# Side-chain changes in a nanobody against an Actinacidiphila DUF4440 protein

The starting design was a 115-residue nanobody (VHH) that could not be placed reliably on its target, a DUF4440 domain-containing protein from Actinacidiphila. All structures and binding effects described here came from computation, not measurement. Residues are numbered sequentially along each chain, not by an antibody scheme, and changes always refer to the binder.

Target sequence: MGMDQVALEAALHDAEQRLQAAVRAGDAQELDRLLDDRVIYTGPDGSTMTKEEDLGAHRSRALAVEVFDQQDLHVTVVDSTGITRVLARLEGTAGGHPFKARLRYTRTWIHADGSWRVLAAHASAVPDLG

Starting design: QVQLQESGGGLVQPGGSLRLSCAASGSPISKYAMGWYRQPPGKQREWVATIQSDGSTYYADSVKGRFAISRDNAKNTVYLQMNDLKPEDTAVYYCNAFNIWRRSWGQGTQVTVSS

This is the structural model for those sequences.
């Protein structure tokens, strides 16, 4: 039934780090394990992607993230629901072009069957204070 | 803003071929990863093929060796050549333009492969 609160928070922190590492590696197989089948990602322009569409962006290398520099992280757990809020600077290629972006992610996670999986995610652009 | 319009869908026999076109306007396709996705009846939209701005191409396993994505920058158009079509290729095919900031979809074109 339940891991205690401290254990759930530590596991969520680890899951967030695993997700960031999978993004940096373009590891669509690990992303598939970390994303709930129902996930919807909302991008900075308000557009949405399903799990298969998001995995497609990684598999096709339409998005290749080389740098994911976490600048801030907040973790919240309430029962089986988790929220990670991440401020990060990203660099890589998108559409074959170099990019640099500063993004704030909010991810909602569900804990089920002994693991955390992302159920919703949103990214907003943040000006680079440079 | 890039706007996308697919064409070239239709009814075809198994083993046949079709060529889909995606005409883009409002922005050069060279600014995006251009791709094709498909939505089979009753299923979620799934990735098929991508062509990067540098010309690199990538394919889903289910279509490798049968489908070829290409582009014509002068016409601002992306193509999907579909050969050796199978009933499981039946779907609405969507053109997609993607970068870190923007994602655009066309309205779709129906491909039906029936025996």
């Amino acid at each position: 039934m339940g891991m205690d609160q401290v254990a759930l928070e530590a596991a969520l922190h680890d899951a967030e780090q695993r997700l960031q590492a999978a993004v940096r590696a373009g590891d669509a197989q690990e992303l598939d394990r970390l994303l709930d089948d129902r996930v919807i990602y909302t991008g900075p322009d308000g557009s949405t992607m399903t799990k298969e569409e998001d995995l497609g962006a990684h598999r096709s290398r339409a998005l290749a993230v080389e740098v994911f520099d976490q600048q801030d992280l907040h973790v919240t757990v309430v029962d089986s629901t988790g929220i990670t809020r991440v401020l990060a600077r990203l660099e890589g290629t998108a559409g074959g072009h170099p990019f640099k972006a500063r993004l704030r992610y909010t991810r909602t996670w569900i804990h089920a069957d002994g693991s955390w999986r992302v159920l919703a995610a949103h990214a907003s652009a943040v000006p680079d204070l440079g | 803003q890039v706007q996308l319009q697919e064409s070239g869908g239709g009814l075809v026999q198994p083993g046949g071929s079709l060529r889909l076109s995606c005409a883009a306007s409002g922005s050069p396709i060279s600014k995006y990863a251009m791709g094709w996705y498909r939505q089979p009846p009753g299923k979620q939209r799934e990735w098929v093929a991508t062509i990067q701005s540098d010309g690199s191409t990538y394919y889903a396993d289910s279509v490798k060796g049968r489908f070829a994505i290409s582009r014509d920058n002068a016409k601002n158009t992306v193509y999907l050549q579909m050969n050796d079509l199978k009933p499981e290729d039946t779907a609405v095919y969507y053109c997609n333009a993607f970068n870190i900031w923007r994602r655009s979809w066309g309205q779709g074109t129906q491909v039906t492969v029936s025996s």

## 1. S53T+Y58H+W101I

This design changed S53 and Y58 in CDR2 and W101 in CDR3, none of which had assignable contacts. The predicted effect on binding, relative to the start, was a reduction. The binder's position remained uncertain, and the three changes could not be separated.

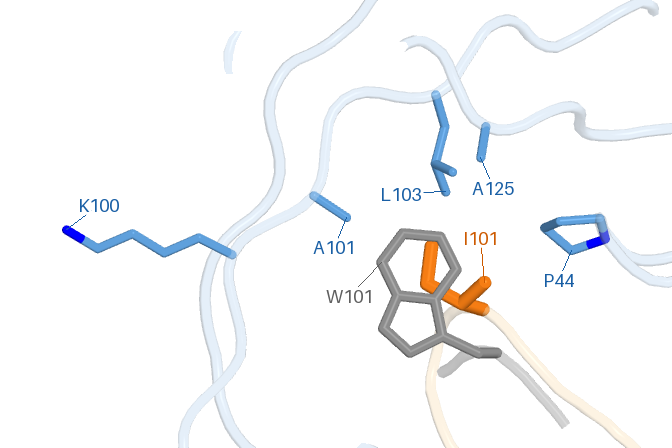
W101I near target P44, A101 and L103, with the old side chain in gray, the new one in orange and target residues in blue. Dashes in these pictures mark polar contacts in a single prediction; the description keeps to bonds found in a majority of the models.

## 2. W101N

W101N replaced the large CDR3 indole, whose partners were unknown, with a small polar amide. For binding the target, it was predicted to be detrimental. Lost hydrophobic surface may have contributed, but no dependable model of the complex showed this.

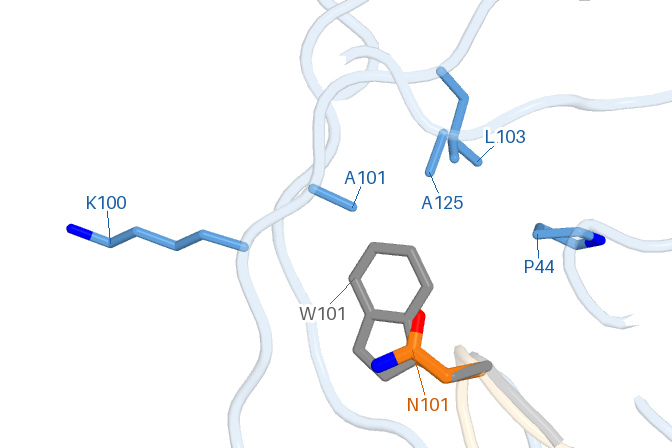
W101N with target P44, A101 and L103.

## 3. Q52E

Q52E put a negative charge in CDR2, where the glutamine had no established contacts. The resulting binder was expected to bind less tightly than the start. Its placement was still unresolved, leaving the cause unknown.

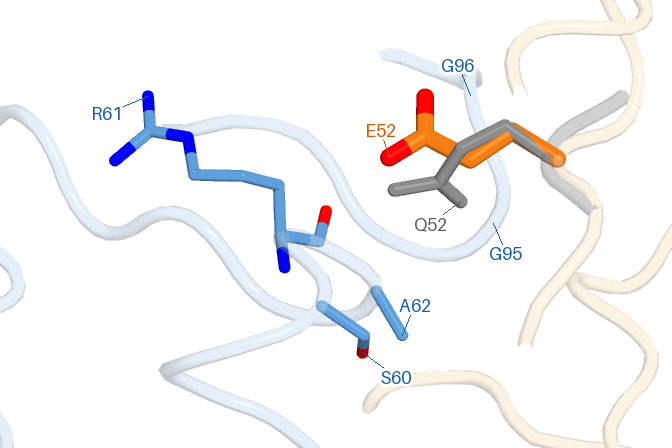
Q52E with target S60, R61 and A62.

## 4. T50I

T50I exchanged the hydroxyl of a CDR2 threonine, also without known partners, for more hydrocarbon. The complex was predicted to form less readily. No trustworthy contacts emerged to explain why.

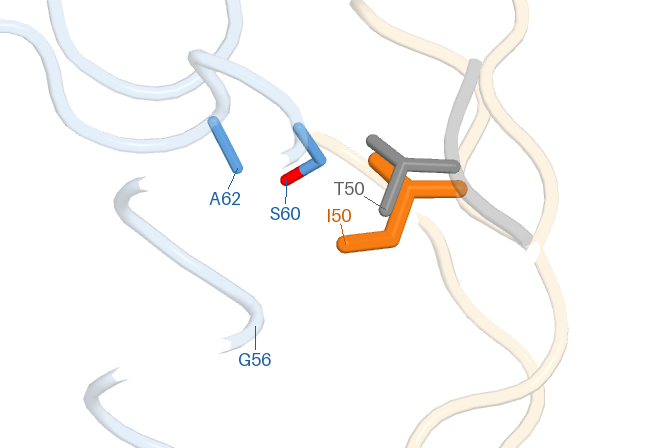
T50I with target G56, S60 and A62.

## 5. Y32N+T50I+R103T

Here T50I was joined by the removal of an aromatic ring in CDR1 and a positive charge in CDR3, all at positions with undefined contacts. The combination was computed to be unfavorable. The binder again lacked a settled orientation.

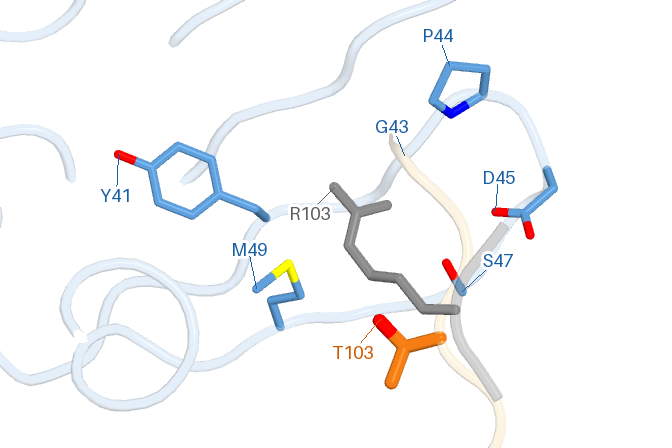
R103T with target D45, S47 and M49.

## 6. Y32Q

Y32Q substituted a flexible amide for the CDR1 tyrosine, which had no identified partner. Judged against the start, the modelled effect was weaker binding. The structure was too uncertain to supply a reason.

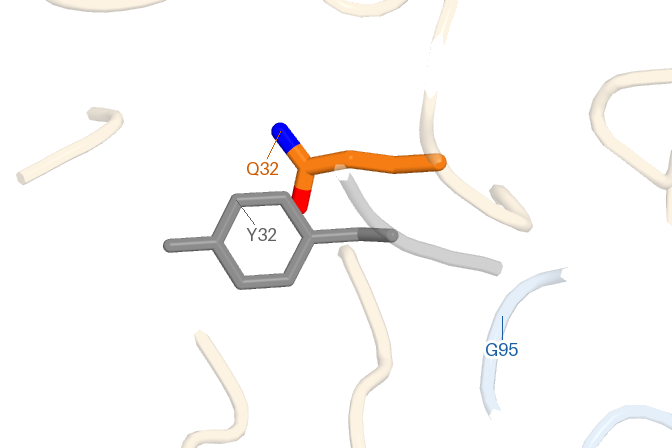
Y32Q with target G95.

## 7. Y58D

Y58D turned a CDR2 aromatic residue of unknown role into a short acid. As far as predicted binding went, the change was detrimental. The aspartate could not be assigned contacts either.

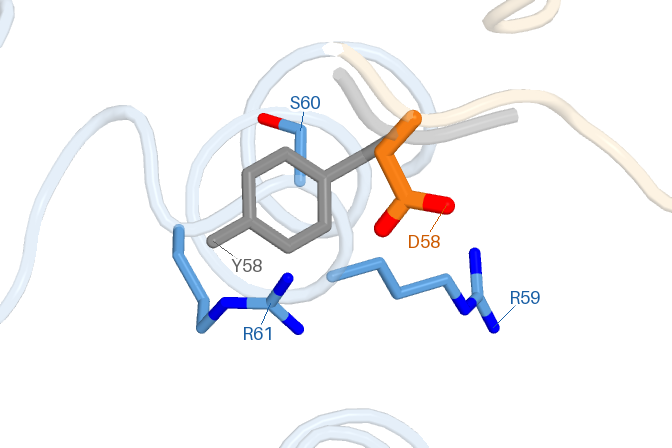
Y58D with target R59, S60 and R61.

## 8. S53Y+F98M+R103Q

This design added a ring in CDR2 and removed a ring and a charge from CDR3, where the old residues had no defined contacts. It was expected to hold the target less tightly than the start. Its binding mode stayed unclear, and no single change could be blamed.

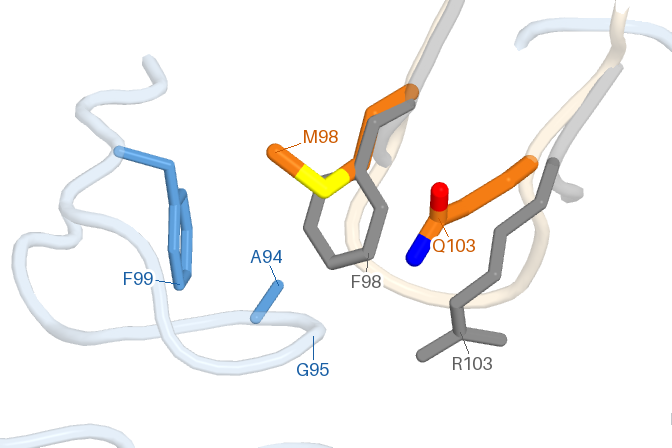
F98M and R103Q with target A94, G95 and F99, the old binder superimposed on the new pose.

## 9. S53I+Y58R+N99L

Two small polar residues, S53 and N99, became hydrophobic, and Y58 became positively charged; none had known partners. In the prediction, the complex formed less readily. No reliable interface appeared, and the start remained the best design so far.

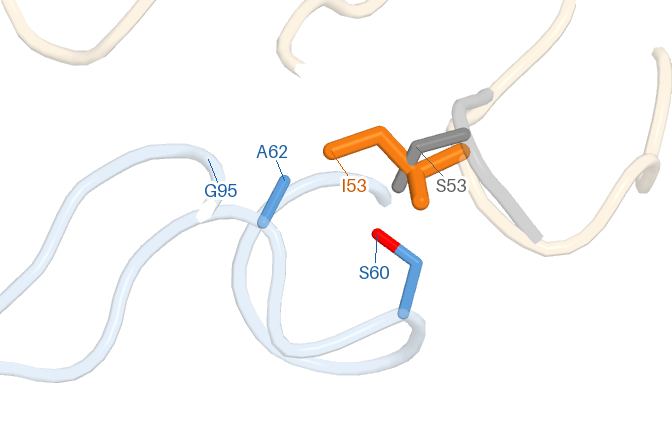
S53I with target S60, A62 and G95, the old binder overlaid on the new pose.

## 10. Q52L

Q52L replaced the CDR2 glutamine, still without assigned contacts, with a nonpolar side chain of similar size. The computed effect was favorable, and the change was carried forward.

The binder now adopted a well-defined position, with its L52 against target R61. Leucine may suit the hydrocarbon stretch of that arginine's side chain. Glutamate at the same position had fared worse than the start despite its complementary charge, suggesting that nonpolar contact mattered more here than charge pairing.

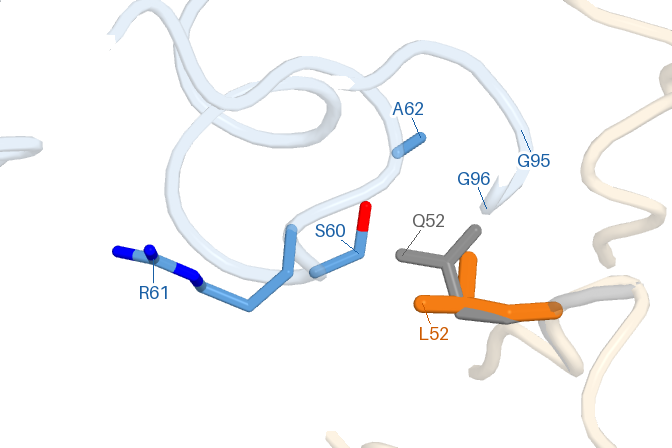
Q52L with target S60, R61 and A62.

## 11. I100V

I100V removed one carbon from a CDR3 residue that rested against target F99. Its predicted effect, judged against the best design so far, was about neutral. Valine still reached F99, which probably explained the tolerance. The binder's I100 was retained.

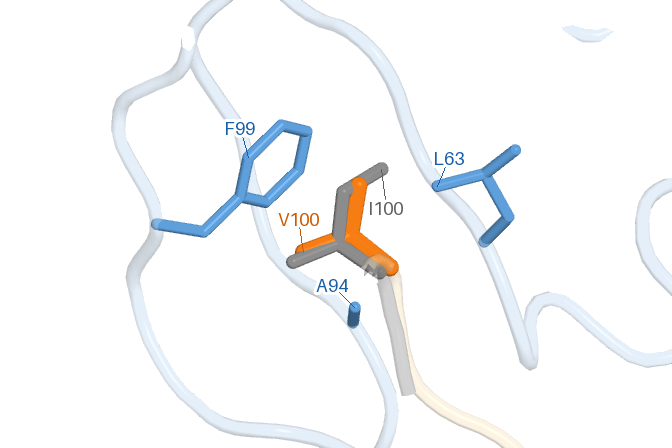
I100V with target L63, A94 and F99.

## 12. R103H

In CDR3, R103 lay against target M49 and used its backbone to hydrogen-bond with target D45. For modelled binding, R103H was strongly beneficial, and it joined Q52L in the best design so far.

Histidine gave up the D45 bond but kept the M49 contact, touched target E53 and hydrogen-bonded to that residue's backbone. Elsewhere, binder L52 reached target G95, binder I100 reached target A94, and the backbone of binder W101 bonded to target S47. Binder R45 and W101 lost their respective contacts with target E53 and A125. The compact ring, able to make both nonpolar and polar contacts, plausibly let the loop seat more closely than the long arginine had.

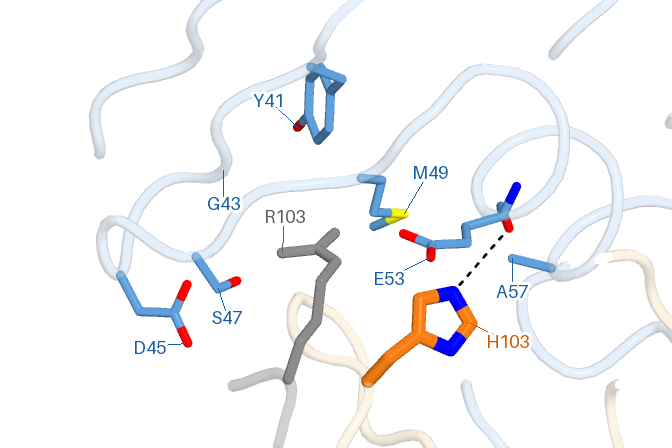
R103H with target D45, M49 and E53.

## 13. F98Y

F98Y added a hydroxyl to a CDR3 ring nestled against target A57, A62 and L63. The binder was expected to bind about as tightly as the best design so far. Tyrosine kept the same partners, suggesting that the ring made the contacts and the hydroxyl added little. The change was not adopted at this step.

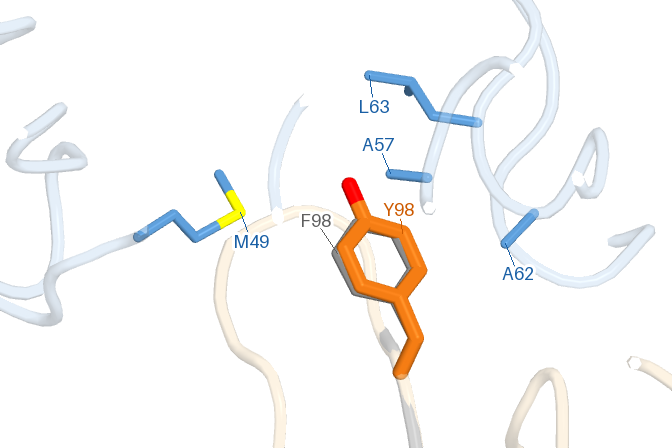
F98Y with target A57, A62 and L63.

## 14. T50L+S53L+W101M

Binder T50 touched target S60, while binder S53 hydrogen-bonded to the backbone of target G95 and touched H97. Binder W101 covered target P44, D45, A101 and L103, with a backbone bond to S47. Upon T50L+S53L+W101M, the complex was predicted to form far less readily.

The binder no longer had a dependable placement. Removing two hydroxyls and a broad aromatic surface could have disrupted several contacts at once, but their separate costs were unknown.

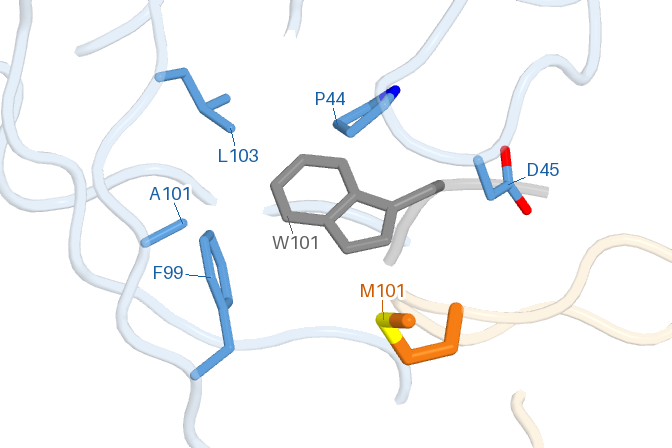
W101M with target P44, A101 and L103, the variant superimposed on the earlier design's pose.

## 15. W101F

W101F put a smaller aromatic ring in place of the tryptophan spanning target P44, D45, A101 and L103. It had essentially no computed effect and was set aside.

Phenylalanine kept target P44 and L103 and gained L63 and F99. It lost target D45, A101 and the backbone bond to S47, while binder L52 left target G95. These gains and losses apparently balanced, indicating that this largely hydrophobic patch accepted either ring.

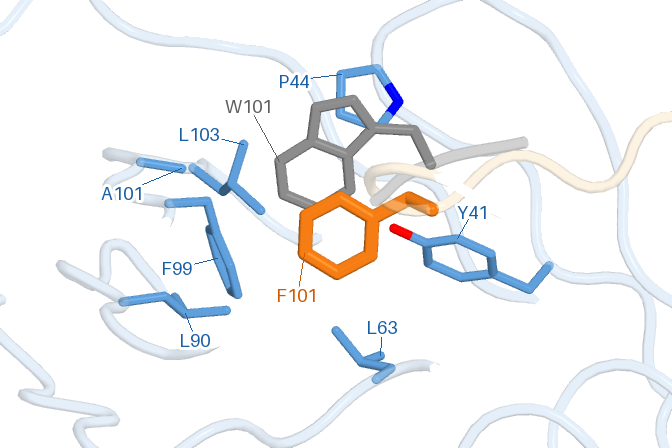
W101F with target P44, L63, F99 and L103.

## 16. S53K+F98V+H103Y

These changes affected binder S53 at the target's G95–H97 segment, F98 against target A57, A62 and L63, and H103 against target M49 and E53. The predicted effect was a large reduction in binding relative to the best design so far.

The binder's orientation became uncertain. Lysine may have been too long, valine too small or tyrosine unable to reproduce the histidine's hydrogen bond; the design did not distinguish these possibilities.

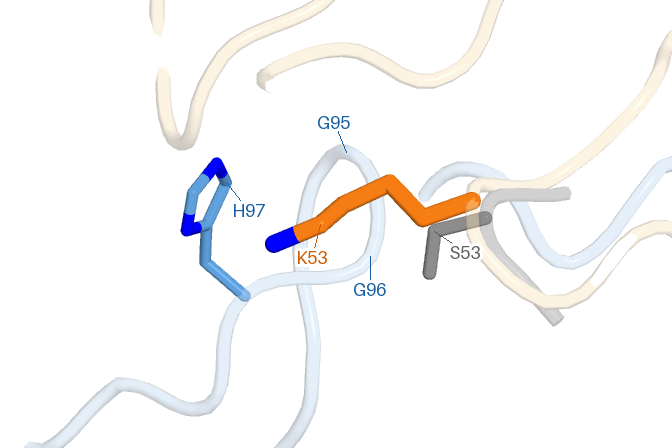
S53K with target G95, G96 and H97.

## 17. S30L+W101R+R102H

In CDR1, the backbone of S30 hydrogen-bonded to target H97. In CDR3, W101 occupied the patch around target P44 and L103, while R102 formed a salt bridge with target D45 and touched S47. For predicted binding, S30L+W101R+R102H was severely detrimental.

Binder L30 preserved the backbone bond, but R101 only grazed target D45, and H102 touched D45 without a salt bridge. Binder H103 lost its bond to target E53, and binder A33 replaced L52 against target G95. The vacated hydrophobic patch and the broken charge pair were likely causes, although neither was tested alone.

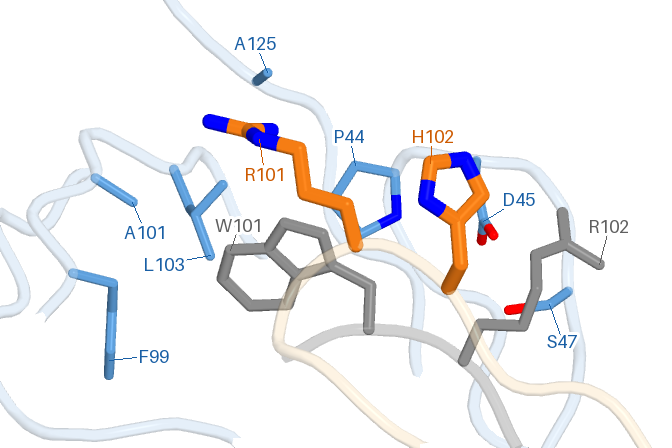
W101R and R102H with target P44, D45, S47 and L103.

## 18. F98Y+I100L+W101F

This design altered three CDR3 residues: F98 against target A57, A62 and L63, I100 against target A94 and F99, and W101 on the patch around target P44 and L103. The binder was expected to bind more tightly than the best design so far, and all three changes were kept.

Binder Y98 retained its partners, L100 touched only target F99, and F101 met target P44, L63, F99 and L103. Binder A33 took over from L52 at target G95, and binder S53 lost its backbone-to-backbone bond with G95 while keeping its other hydrogen bond there. F98Y and W101F had each been about neutral alone, so the gain could reflect I100L or a better joint fit around target L63 and F99. The contacts did not settle which.

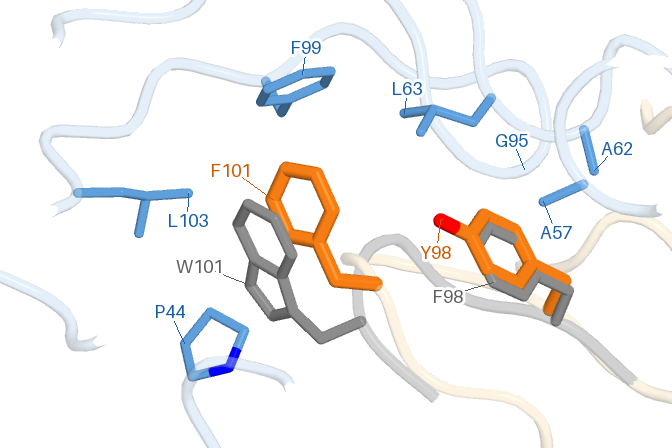
W101F and F98Y with target P44, A57, A62, L63, F99 and L103.

## What the predictions favor

The best design overall carried Q52L+F98Y+I100L+W101F+R103H. It had a confidently modelled interface and was predicted to bind far better than the start.

Final design: QVQLQESGGGLVQPGGSLRLSCAASGSPISKYAMGWYRQPPGKQREWVATILSDGSTYYADSVKGRFAISRDNAKNTVYLQMNDLKPEDTAVYYCNAYNLFRHSWGQGTQVTVSS

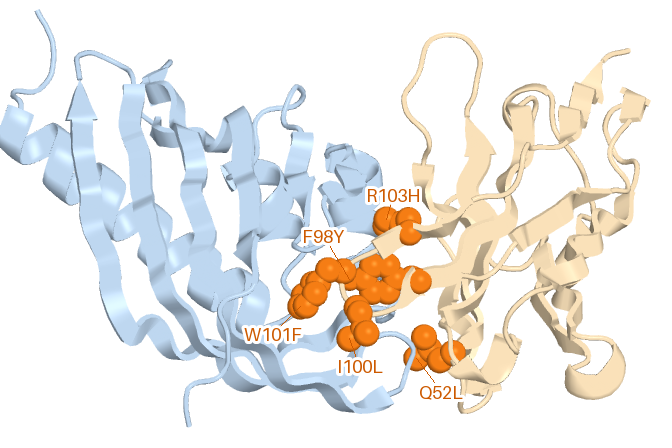
The whole final complex, with the target in pale blue, the binder in pale orange and side chains that differ from the start as orange spheres.

The predictions favor a binder with leucine at 52 against target R61 and histidine at 103 against target M49 and the E53 backbone, the two changes that helped on their own. In CDR3, they favor aromatic rings at 98 and 101 and a branched aliphatic residue at 100, together covering target P44, A57, A62, L63, F99 and L103.

The modelled interface also used binder S53 to hydrogen-bond with target G95, R102 to pair with target D45, and T50 and Y58 to touch target S60 and R61. From the framework, Y37, Q44, R45, W47 and W105 engaged the target's T50–S60 stretch, including a salt bridge from binder R45 to target E53.

The predictions disfavor an acid at binder position 52 or 58, a non-aromatic residue at 101, isoleucine at 50 and glutamine at 32, although the single-change evidence for these came from designs of uncertain placement. Enlarging binder S53 or replacing R102 also appeared risky, but was only tried alongside other changes.